Scientist: The target is a HicB family antitoxin from a type II toxin-antitoxin system of Alphaproteobacteria, possibly just one domain of it. Its sequence is: MIKYRVKLEPDDNDTVLVTAPDFPGVITFGDTREEALHHAVGAFREMIAAKIHNKEPIPAPSKIKKGEPFIVLPLQTEMKVRLYQSMMDKGVRKAELARRMKLHRQEVERILDFHQSTSLNKIESAFAALGQSLQIEVTETV

We start from an antibody Fv, numbered sequentially along each chain: VH: QVQLVQSGAEVKKPGASVKVSCKASGYKFTDDFMHWVRQAPGQGLEWMGEIYTPTGKTNYNEKFKSRVTMTRDTSTSTVYMELSSLRSEDTAVYYCAREDEDKGLDLWGQGTTVTVSS VL: DIQMTQSPSSLSASVGDRVTITCRASQGIDSFLAWYQQKPGKAPKLLIYSASSLQTGVPSRFSGSGSGTDFTFTISSLQPEDIATYYCQQFYSLPFTFGQGTKLEIK

Computed backbone of the complex, before any changes:
Amino acid sequence: MIKYRVKLEPDDNDTVLVTAPDFPGVITFGDTREEALHHAVGAFREMIAAKIHNKEPIPAPSKIKKGEPFIVLPLQTEMKVRLYQSMMDKGVRKAELARRMKLHRQEVERILDFHQSTSLNKIESAFAALGQSLQIEVTETV
Amino acid sequence: QVQLVQSGAEVKKPGASVKVSCKASGYKFTDDFMHWVRQAPGQGLEWMGEIYTPTGKTNYNEKFKSRVTMTRDTSTSTVYMELSSLRSEDTAVYYCAREDEDKGLDLWGQGTTVTVSS
Amino acid sequence: DIQMTQSPSSLSASVGDRVTITCRASQGIDSFLAWYQQKPGKAPKLLIYSASSLQTGVPSRFSGSGSGTDFTFTISSLQPEDIATYYCQQFYSLPFTFGQGTKLEIK
Repeated sequence: MIKYRVKLEPDDNDTVLVTAPDFPGVITFGDTREEALHHAVGAFREMIAAKIHNKEPIPAPSKIKKGEPFIVLPLQTEMKVRLYQSMMDKGVRKAELARRMKLHRQEVERILDFHQSTSLNKIESAFAALGQSLQIEVTETV
Repeated sequence: QVQLVQSGAEVKKPGASVKVSCKASGYKFTDDFMHWVRQAPGQGLEWMGEIYTPTGKTNYNEKFKSRVTMTRDTSTSTVYMELSSLRSEDTAVYYCAREDEDKGLDLWGQGTTVTVSS
Repeated sequence: DIQMTQSPSSLSASVGDRVTITCRASQGIDSFLAWYQQKPGKAPKLLIYSASSLQTGVPSRFSGSGSGTDFTFTISSLQPEDIATYYCQQFYSLPFTFGQGTKLEIK
């Protein structure tokens, strides 16, 4: 589970501004707190995709203080981030992943695309092709 | 300016070794694979191997695997290719080239001529 | 090893002609193919990647097509500066083999 703390501030036009102390450039807003947080998830996904495209490190989240607002990356976004990082760490190309999975180039591109939905079976198969397995943990919401 | 600058021409005797350097500048060196490609006089391009600059992991063409060593020094942004037990057929121009995320070799060094003669 | 076979090995054409070079892989390589131009005495230069994508700064008269085993490189209107040897290279599996080259001359 990847969590990023955020700051929510009222705006002059009755909107809620969201910024991300740990991730410069994540800025968005909404008409309500809930809408602003929802937009923030999308903003994080776009900025993560940009960092990966530019071959820049993804900023690590800092510890979240009690009561501090935050967003949680969707599991599919987190799994794609971790998949990409594992490929980089192991020096495994998209071509090699495609060959190991017996998939065409375009399908590997879809698996790694943050705007595309990928089945859990395909994500598990991609990690297995890297010699890795996924474990899940279900925790109570506080 | 983005460039790869290689060490100068070498003349060697059979059985000797040669070590060619390739210095990167103008971009983030620990970014992707660096390749070595050679071209014998009047001949085509021959892929020798590669090094993954973030980790130093190498993959060699089996033809050269027993005689080639590729290394990198991240502090100087330099890759090296060493070829041992030289033969006359190793006379060639040796290129380093940067890969752009398995799309191809988008940046090439100027080439290093290695002449092996008795 | 995947063998890459180019055809023709050499050709002569006039300025303004449409030039076509083919490259065949000994097994399927999807679209993991690049095309290079090498002028005499110079290092190769990347023109086309992913079989059909034009590298930044490359004139639009150059193009590529194909997937699987059969690939085509085209110069739509040959220019005097296009005298060179052209190579394909597969990026599907190690070792990343080149075609034998096609020498292009201007008449």

Where is the site?

Colleague: It lies mostly on helices, taking in target M88, K94, A95, R99 and R105, with loops supplying K55, G91 and R93. Much of it is positively charged. Everything I say about binding is inferred from predicted structures, with nothing measured. Each round is compared with the reference, the best design so far.

Scientist: What happens with heavy E50L and light Y92F?

Colleague: The pair is predicted to destabilize the complex greatly. In the reference, heavy E50 forms a salt bridge with target R93, and light Y92 rests against target R99. The variant has no reliable pose. Leucine cannot pair with arginine's charge, a plausible cause, but the tyrosine loses its hydroxyl at the same time.

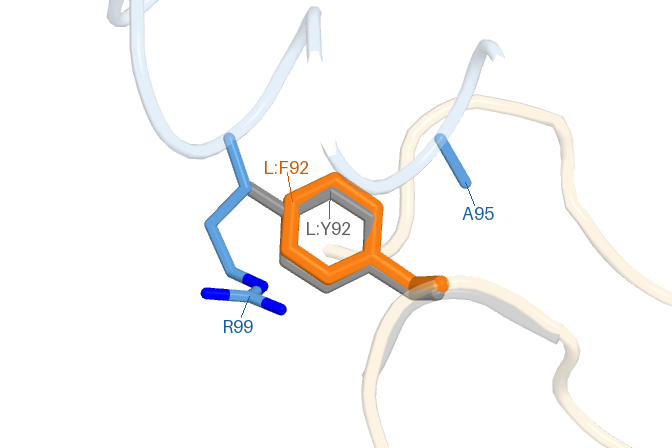
Light Y92F overlaid on the reference pose near target A95 and R99, with the old side chain gray, the new one orange and target residues blue. These views use one predicted model apiece and draw its polar contacts as dashes; the text follows the consensus of the predictions, so the two can differ.

Scientist: And heavy F33Y/D100F?

Colleague: That is computed to be strongly unfavorable, and the placement becomes uncertain. Heavy F33 lies against target G91 and R93, where an added hydroxyl may not fit. Heavy D100 pairs with target K55, a salt bridge phenylalanine cannot make. Either could be responsible.

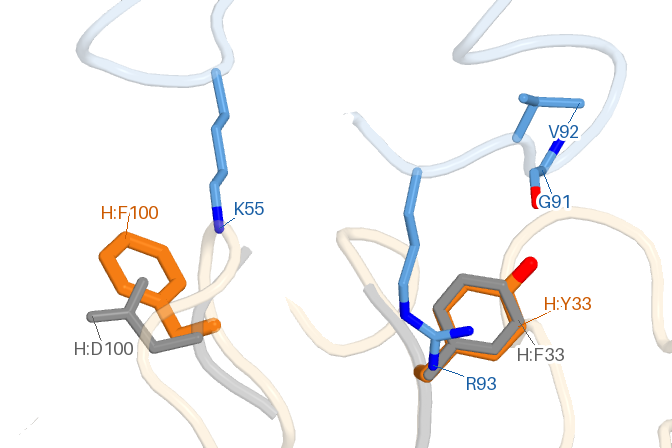
Heavy F33Y/D100F overlaid on the reference pose, beside target K55, G91 and R93.

Scientist: What about heavy Y52M with light S93F/F96W?

Colleague: A large destabilization is predicted. Heavy Y52 packs against target M88 and G91 and hydrogen bonds to the M88 backbone, while methionine has neither ring nor hydroxyl. Light S93 and F96 touch target R99 and R93, respectively, and both grow bulkier. With no dependable pose, I cannot separate these effects.

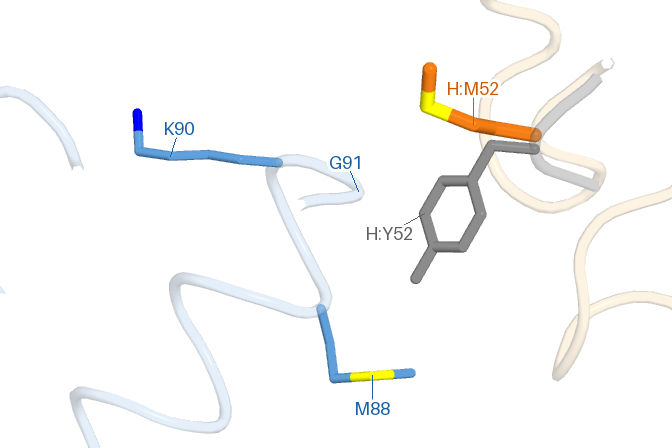
Heavy Y52M overlaid on the reference pose, near target M88 and G91.

Scientist: How does heavy D102Q fare alone?

Colleague: It is computed to be very unfavorable. Heavy D102, in CDR-H3, leans on target R93 and hydrogen bonds to the target K94 backbone. Glutamine is longer and neutral, and no convincing pose emerges. Perhaps this basic patch favors an acid nearby.

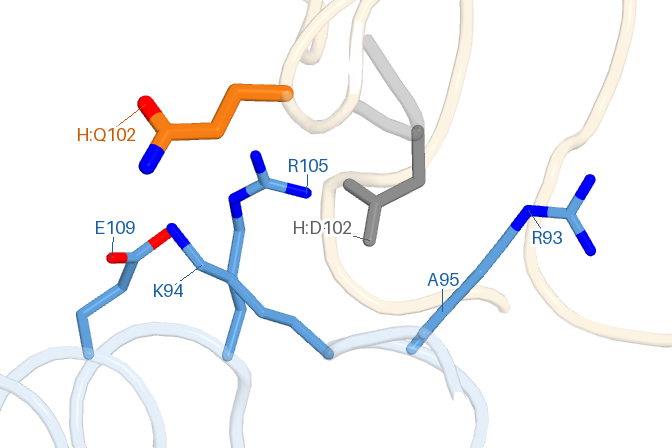
Heavy D102Q overlaid on the reference pose, near target R93, K94 and A95.

Scientist: And light D30N/S50T/F91L?

Colleague: These are predicted to destabilize the complex severely. Light D30 hydrogen bonds to the backbone of target R105, light S50 also bonds to that arginine, and light F91 grazes target A95. The variant's pose is unresolved. Removing a charge and adding a methyl group might disturb the fit around R105, but no change is isolated.

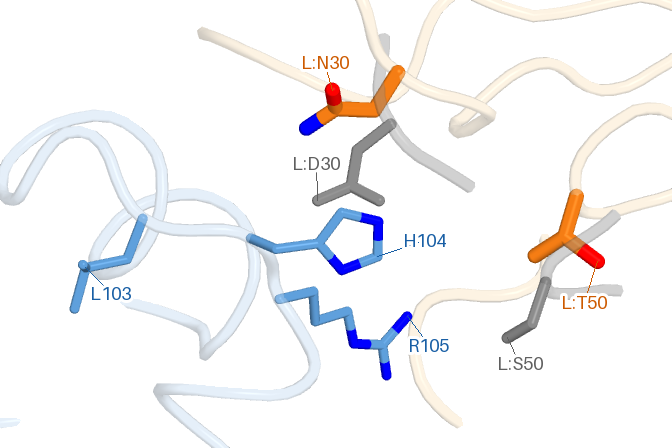
Light D30N/S50T beside target L103, H104 and R105.

Scientist: Next is heavy F33G/D100Y with light F96R.

Colleague: The set is computed to be highly unfavorable, with no trustworthy pose. It removes both rings that flank target R93, along with heavy D100's salt bridge to target K55. It also puts an arginine beside R93, which probably adds repulsion.

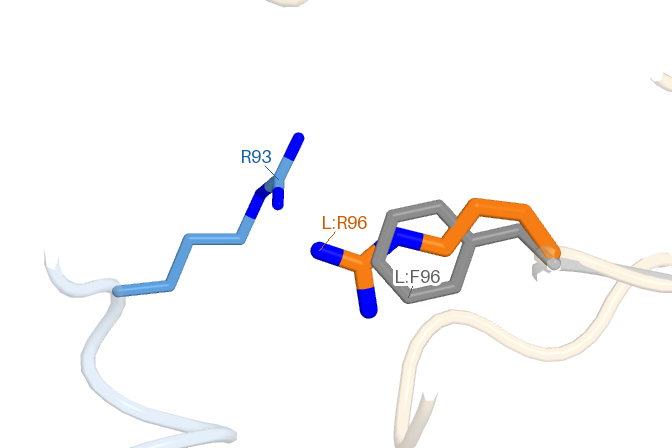
Light F96R overlaid on the reference pose, next to target R93.

Scientist: What of heavy D31T with light F91Y/S93G?

Colleague: The predicted effect is about neutral, so the starting design remains the reference. Heavy D31 only brushes target K55 and M88, whereas threonine packs against K55. Light Y91 stays marginal, and light G93 gives up the contact with target R99. Heavy D102 takes over the target K94 salt bridge from heavy E101, but loses its earlier contacts and nears the like-charged target E109. Gains and losses may cancel.

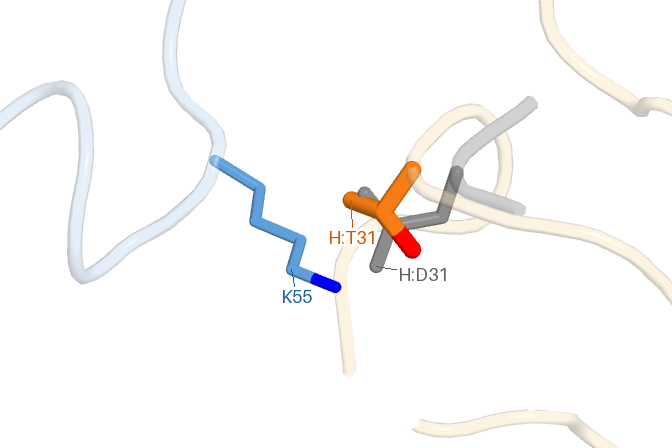
Heavy D31T beside target K55.

Scientist: And heavy Y52L by itself?

Colleague: Leucine there is predicted to destabilize the complex sharply, leaving the pose in doubt. It cannot reproduce tyrosine's hydrogen bond to the target M88 backbone or its flat face against target G91. Being hydrophobic is apparently not enough at this CDR-H2 position.

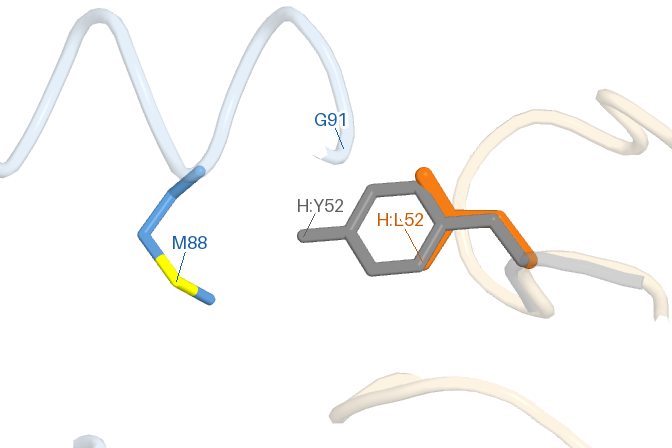
Heavy Y52L overlaid on the reference pose, near target M88 and G91.

Scientist: What comes of heavy D31F with light S93D?

Colleague: The combination is computed to be favorable and becomes the reference. In CDR-H1, heavy F31 replaces a glancing contact with packing on target P57 and M88, nonpolar surfaces that suit a ring. In CDR-L3, light D93 still touches target R99 and adds a salt bridge to it, despite the like charge of nearby target E96. Heavy E99 gains a backbone hydrogen bond to target K55, while heavy D102 loses its bond to the target K94 backbone. Both changes plausibly help.

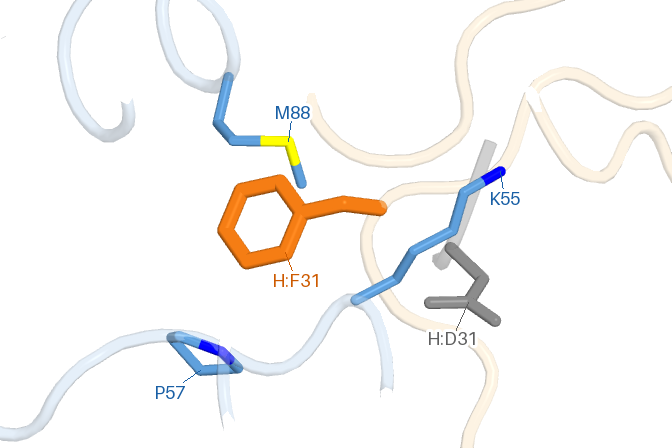
Heavy D31F near target K55, P57 and M88.

Scientist: How about heavy Y52F?

Colleague: It is computed to be strongly unfavorable. The ring still sits against target M88 and G91, but the hydrogen bond to the M88 backbone disappears. Since only the hydroxyl is removed, that bond probably matters a great deal, which also fits the methionine and leucine results.

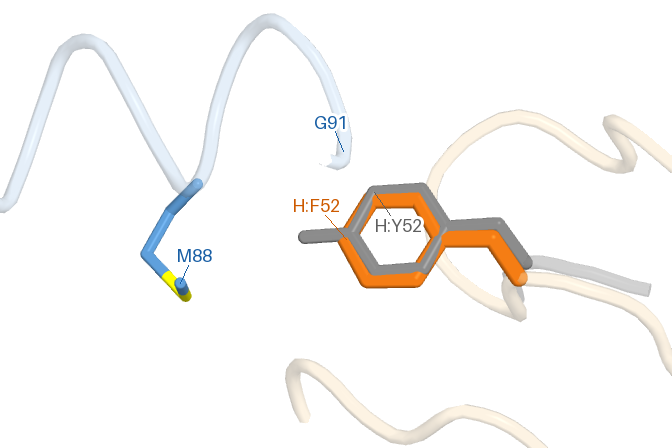
Heavy Y52F against target M88 and G91.

Scientist: And heavy E101W?

Colleague: This change is predicted to stabilize the complex, and it is carried forward. In the current reference, the glutamate merely packs on target K94. Tryptophan spreads across target K55, M88, G91 and R93, although heavy E99 loses its bond to K55. Lysine and arginine have long hydrocarbon stems, so even a basic surface can suit a broad ring. The wider packing likely explains the gain.

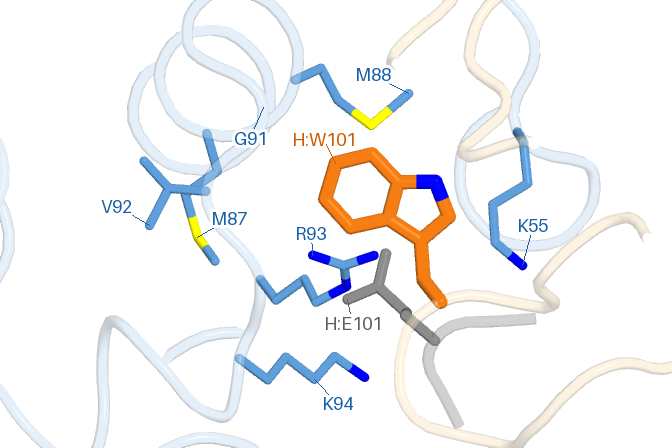
Heavy E101W among target K55, M88, G91, R93 and K94.

Scientist: What about heavy E99D/D102A with light F32M?

Colleague: Together they are predicted to destabilize the complex greatly. Heavy D99 keeps the salt bridge with target R93 but loses the packing. In this reference, heavy D102 packs on target R93 and K94 and bonds to the K94 and A95 backbone, while alanine hardly reaches R93. Light M32 keeps target R105 but lets go of A95. Light D30 also leaves R105, heavy T30 loses a bond to target K55, and heavy K57 approaches the like-charged target R100. The loss seems widely spread.

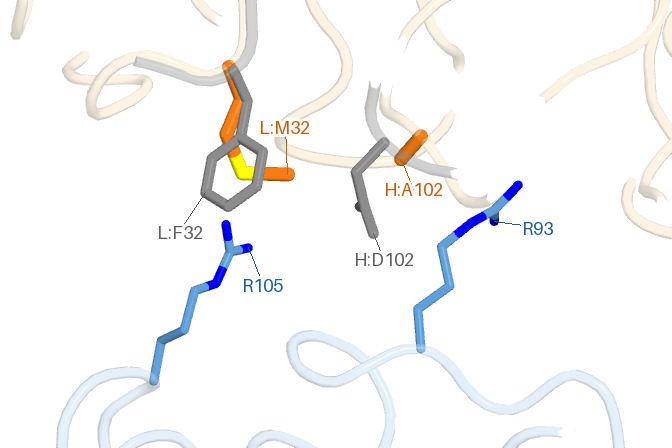
Heavy D102A and light F32M near target R93 and R105, with the reference overlaid on the new pose.

Scientist: And heavy P54R/D102F/K103E?

Colleague: These are computed to be favorable and give a new reference. Heavy P54 has no stable contact, but arginine forms a salt bridge with target D89. Heavy F102 packs on target H53, while heavy E103, replacing an unengaged lysine, takes over the hydrogen bonds to the target K94 and A95 backbone. That handover may be why losing the aspartate is tolerated here, unlike with glutamine or alanine. Heavy W101 gains target I52 and H53 but leaves G91, heavy T30 trades its target K55 bond for packing on P57, and heavy D100 loses its salt bridge. No single change can take the credit.

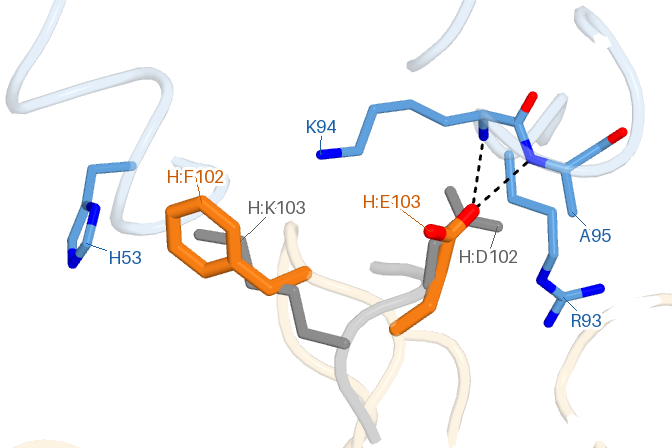
Heavy D102F/K103E near target H53, K94 and A95, with the previous reference overlaid on the new pose.

Scientist: What does heavy Y52Q with light S50L do?

Colleague: A large destabilization is predicted. Heavy Q52 hydrogen bonds to the backbone of target M88 and G91 but lacks the ring's packing. Light L50 cannot make serine's bond to target R105, and heavy W101 slips off target I52 and H53. Heavy position 52 may need both ring and hydroxyl, though the light change clouds that reading.

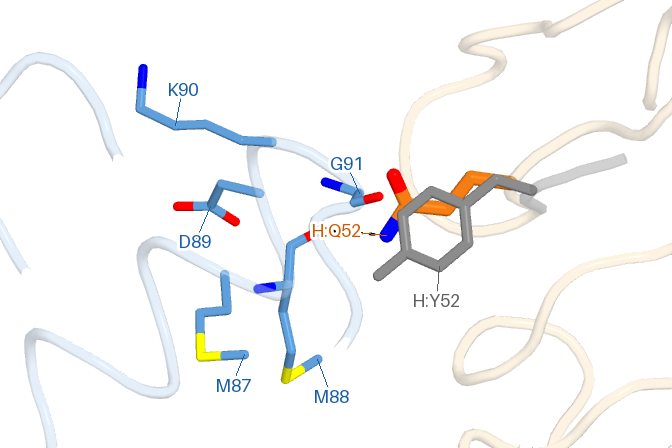
Heavy Y52Q beside target M88 and G91.

Scientist: And heavy D100Y/W101Q with light D93K?

Colleague: That set is computed to be unfavorable. Heavy W101 now nestles among target I52, H53, K55, Y84, M88, K94 and L112, whereas glutamine only bonds to the H53 backbone and touches N54. Light K93 still contacts target R99 but forfeits the salt bridge. Heavy Y100 turns a faint contact with target K55 into a hydrogen bond through its own backbone, which apparently does not compensate.

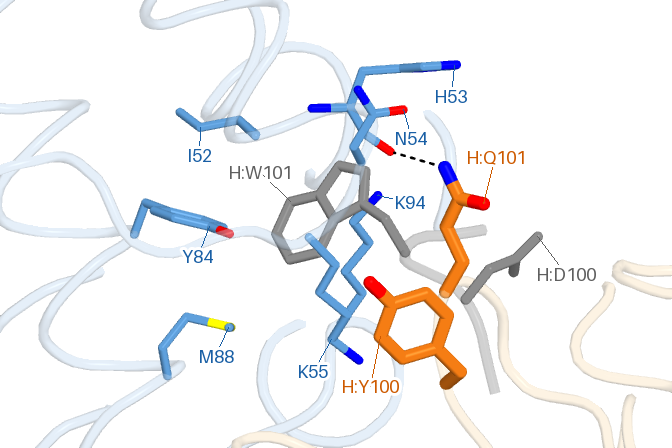
Heavy W101Q/D100Y near target I52, H53, N54, K55 and M88.

Scientist: How does light Y92L turn out?

Colleague: It is predicted to destabilize the complex severely. Its backbone still hydrogen bonds to target R99, but the packing on that arginine is gone. Heavy T30, F31 and W101 also lose contacts with target P57, E56 and H53, respectively. The ring may help hold the whole Fv in position.

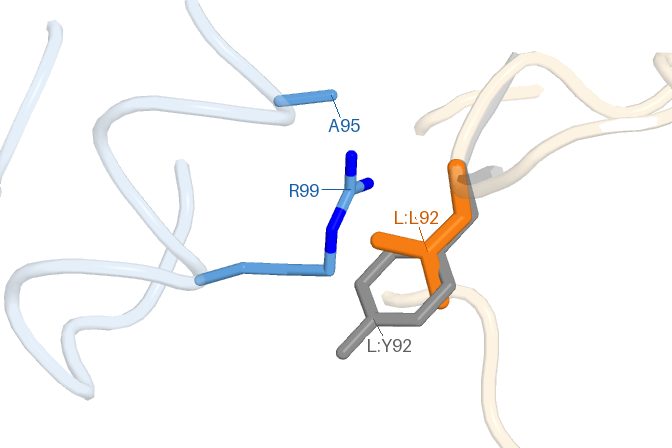
Light Y92L near target A95 and R99.

Scientist: Which design is best overall?

Colleague: The one with heavy D31F/P54R/E101W/D102F/K103E and light S93D. It is computed to be far more favorable than the start, with a confidently predicted interface. Its sequence is: VH: QVQLVQSGAEVKKPGASVKVSCKASGYKFTFDFMHWVRQAPGQGLEWMGEIYTRTGKTNYNEKFKSRVTMTRDTSTSTVYMELSSLRSEDTAVYYCAREDWFEGLDLWGQGTTVTVSS VL: DIQMTQSPSSLSASVGDRVTITCRASQGIDSFLAWYQQKPGKAPKLLIYSASSLQTGVPSRFSGSGSGTDFTFTISSLQPEDIATYYCQQFYDLPFTFGQGTKLEIK

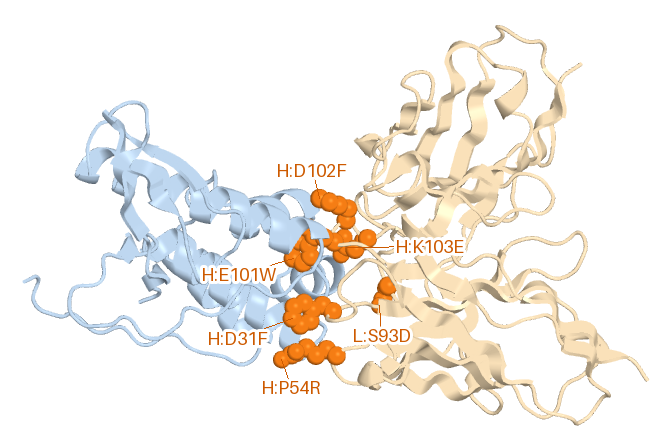
The whole final complex, with the target pale blue, the binder pale orange and side chains that differ from the start as orange spheres.

Scientist: So what does this target want from a binder?

Colleague: The predictions favor aromatic packing combined with well-placed charges. Single changes give the clearest support: tyrosine at heavy 52 for the target M88 backbone, tryptophan at heavy 101 for the patch around target M88 and K94, and tyrosine over leucine at light 92 for target R99.

Grouped changes suggest keeping heavy E50, E99 and F33 and light F96 around target R93, and light D30, F32 and S50 around target R105. They also favor rings at heavy 31 and 102, arginine at heavy 54 facing target D89, an acid at light 93 facing target R99, and an acid at heavy 102 or 103 by the target K94 backbone.

The predictions argue against stripping those rings or the heavy Y52 hydroxyl, removing the acids near target R93 and K94 without a replacement, and probably against pointing positive side chains at the target's arginines.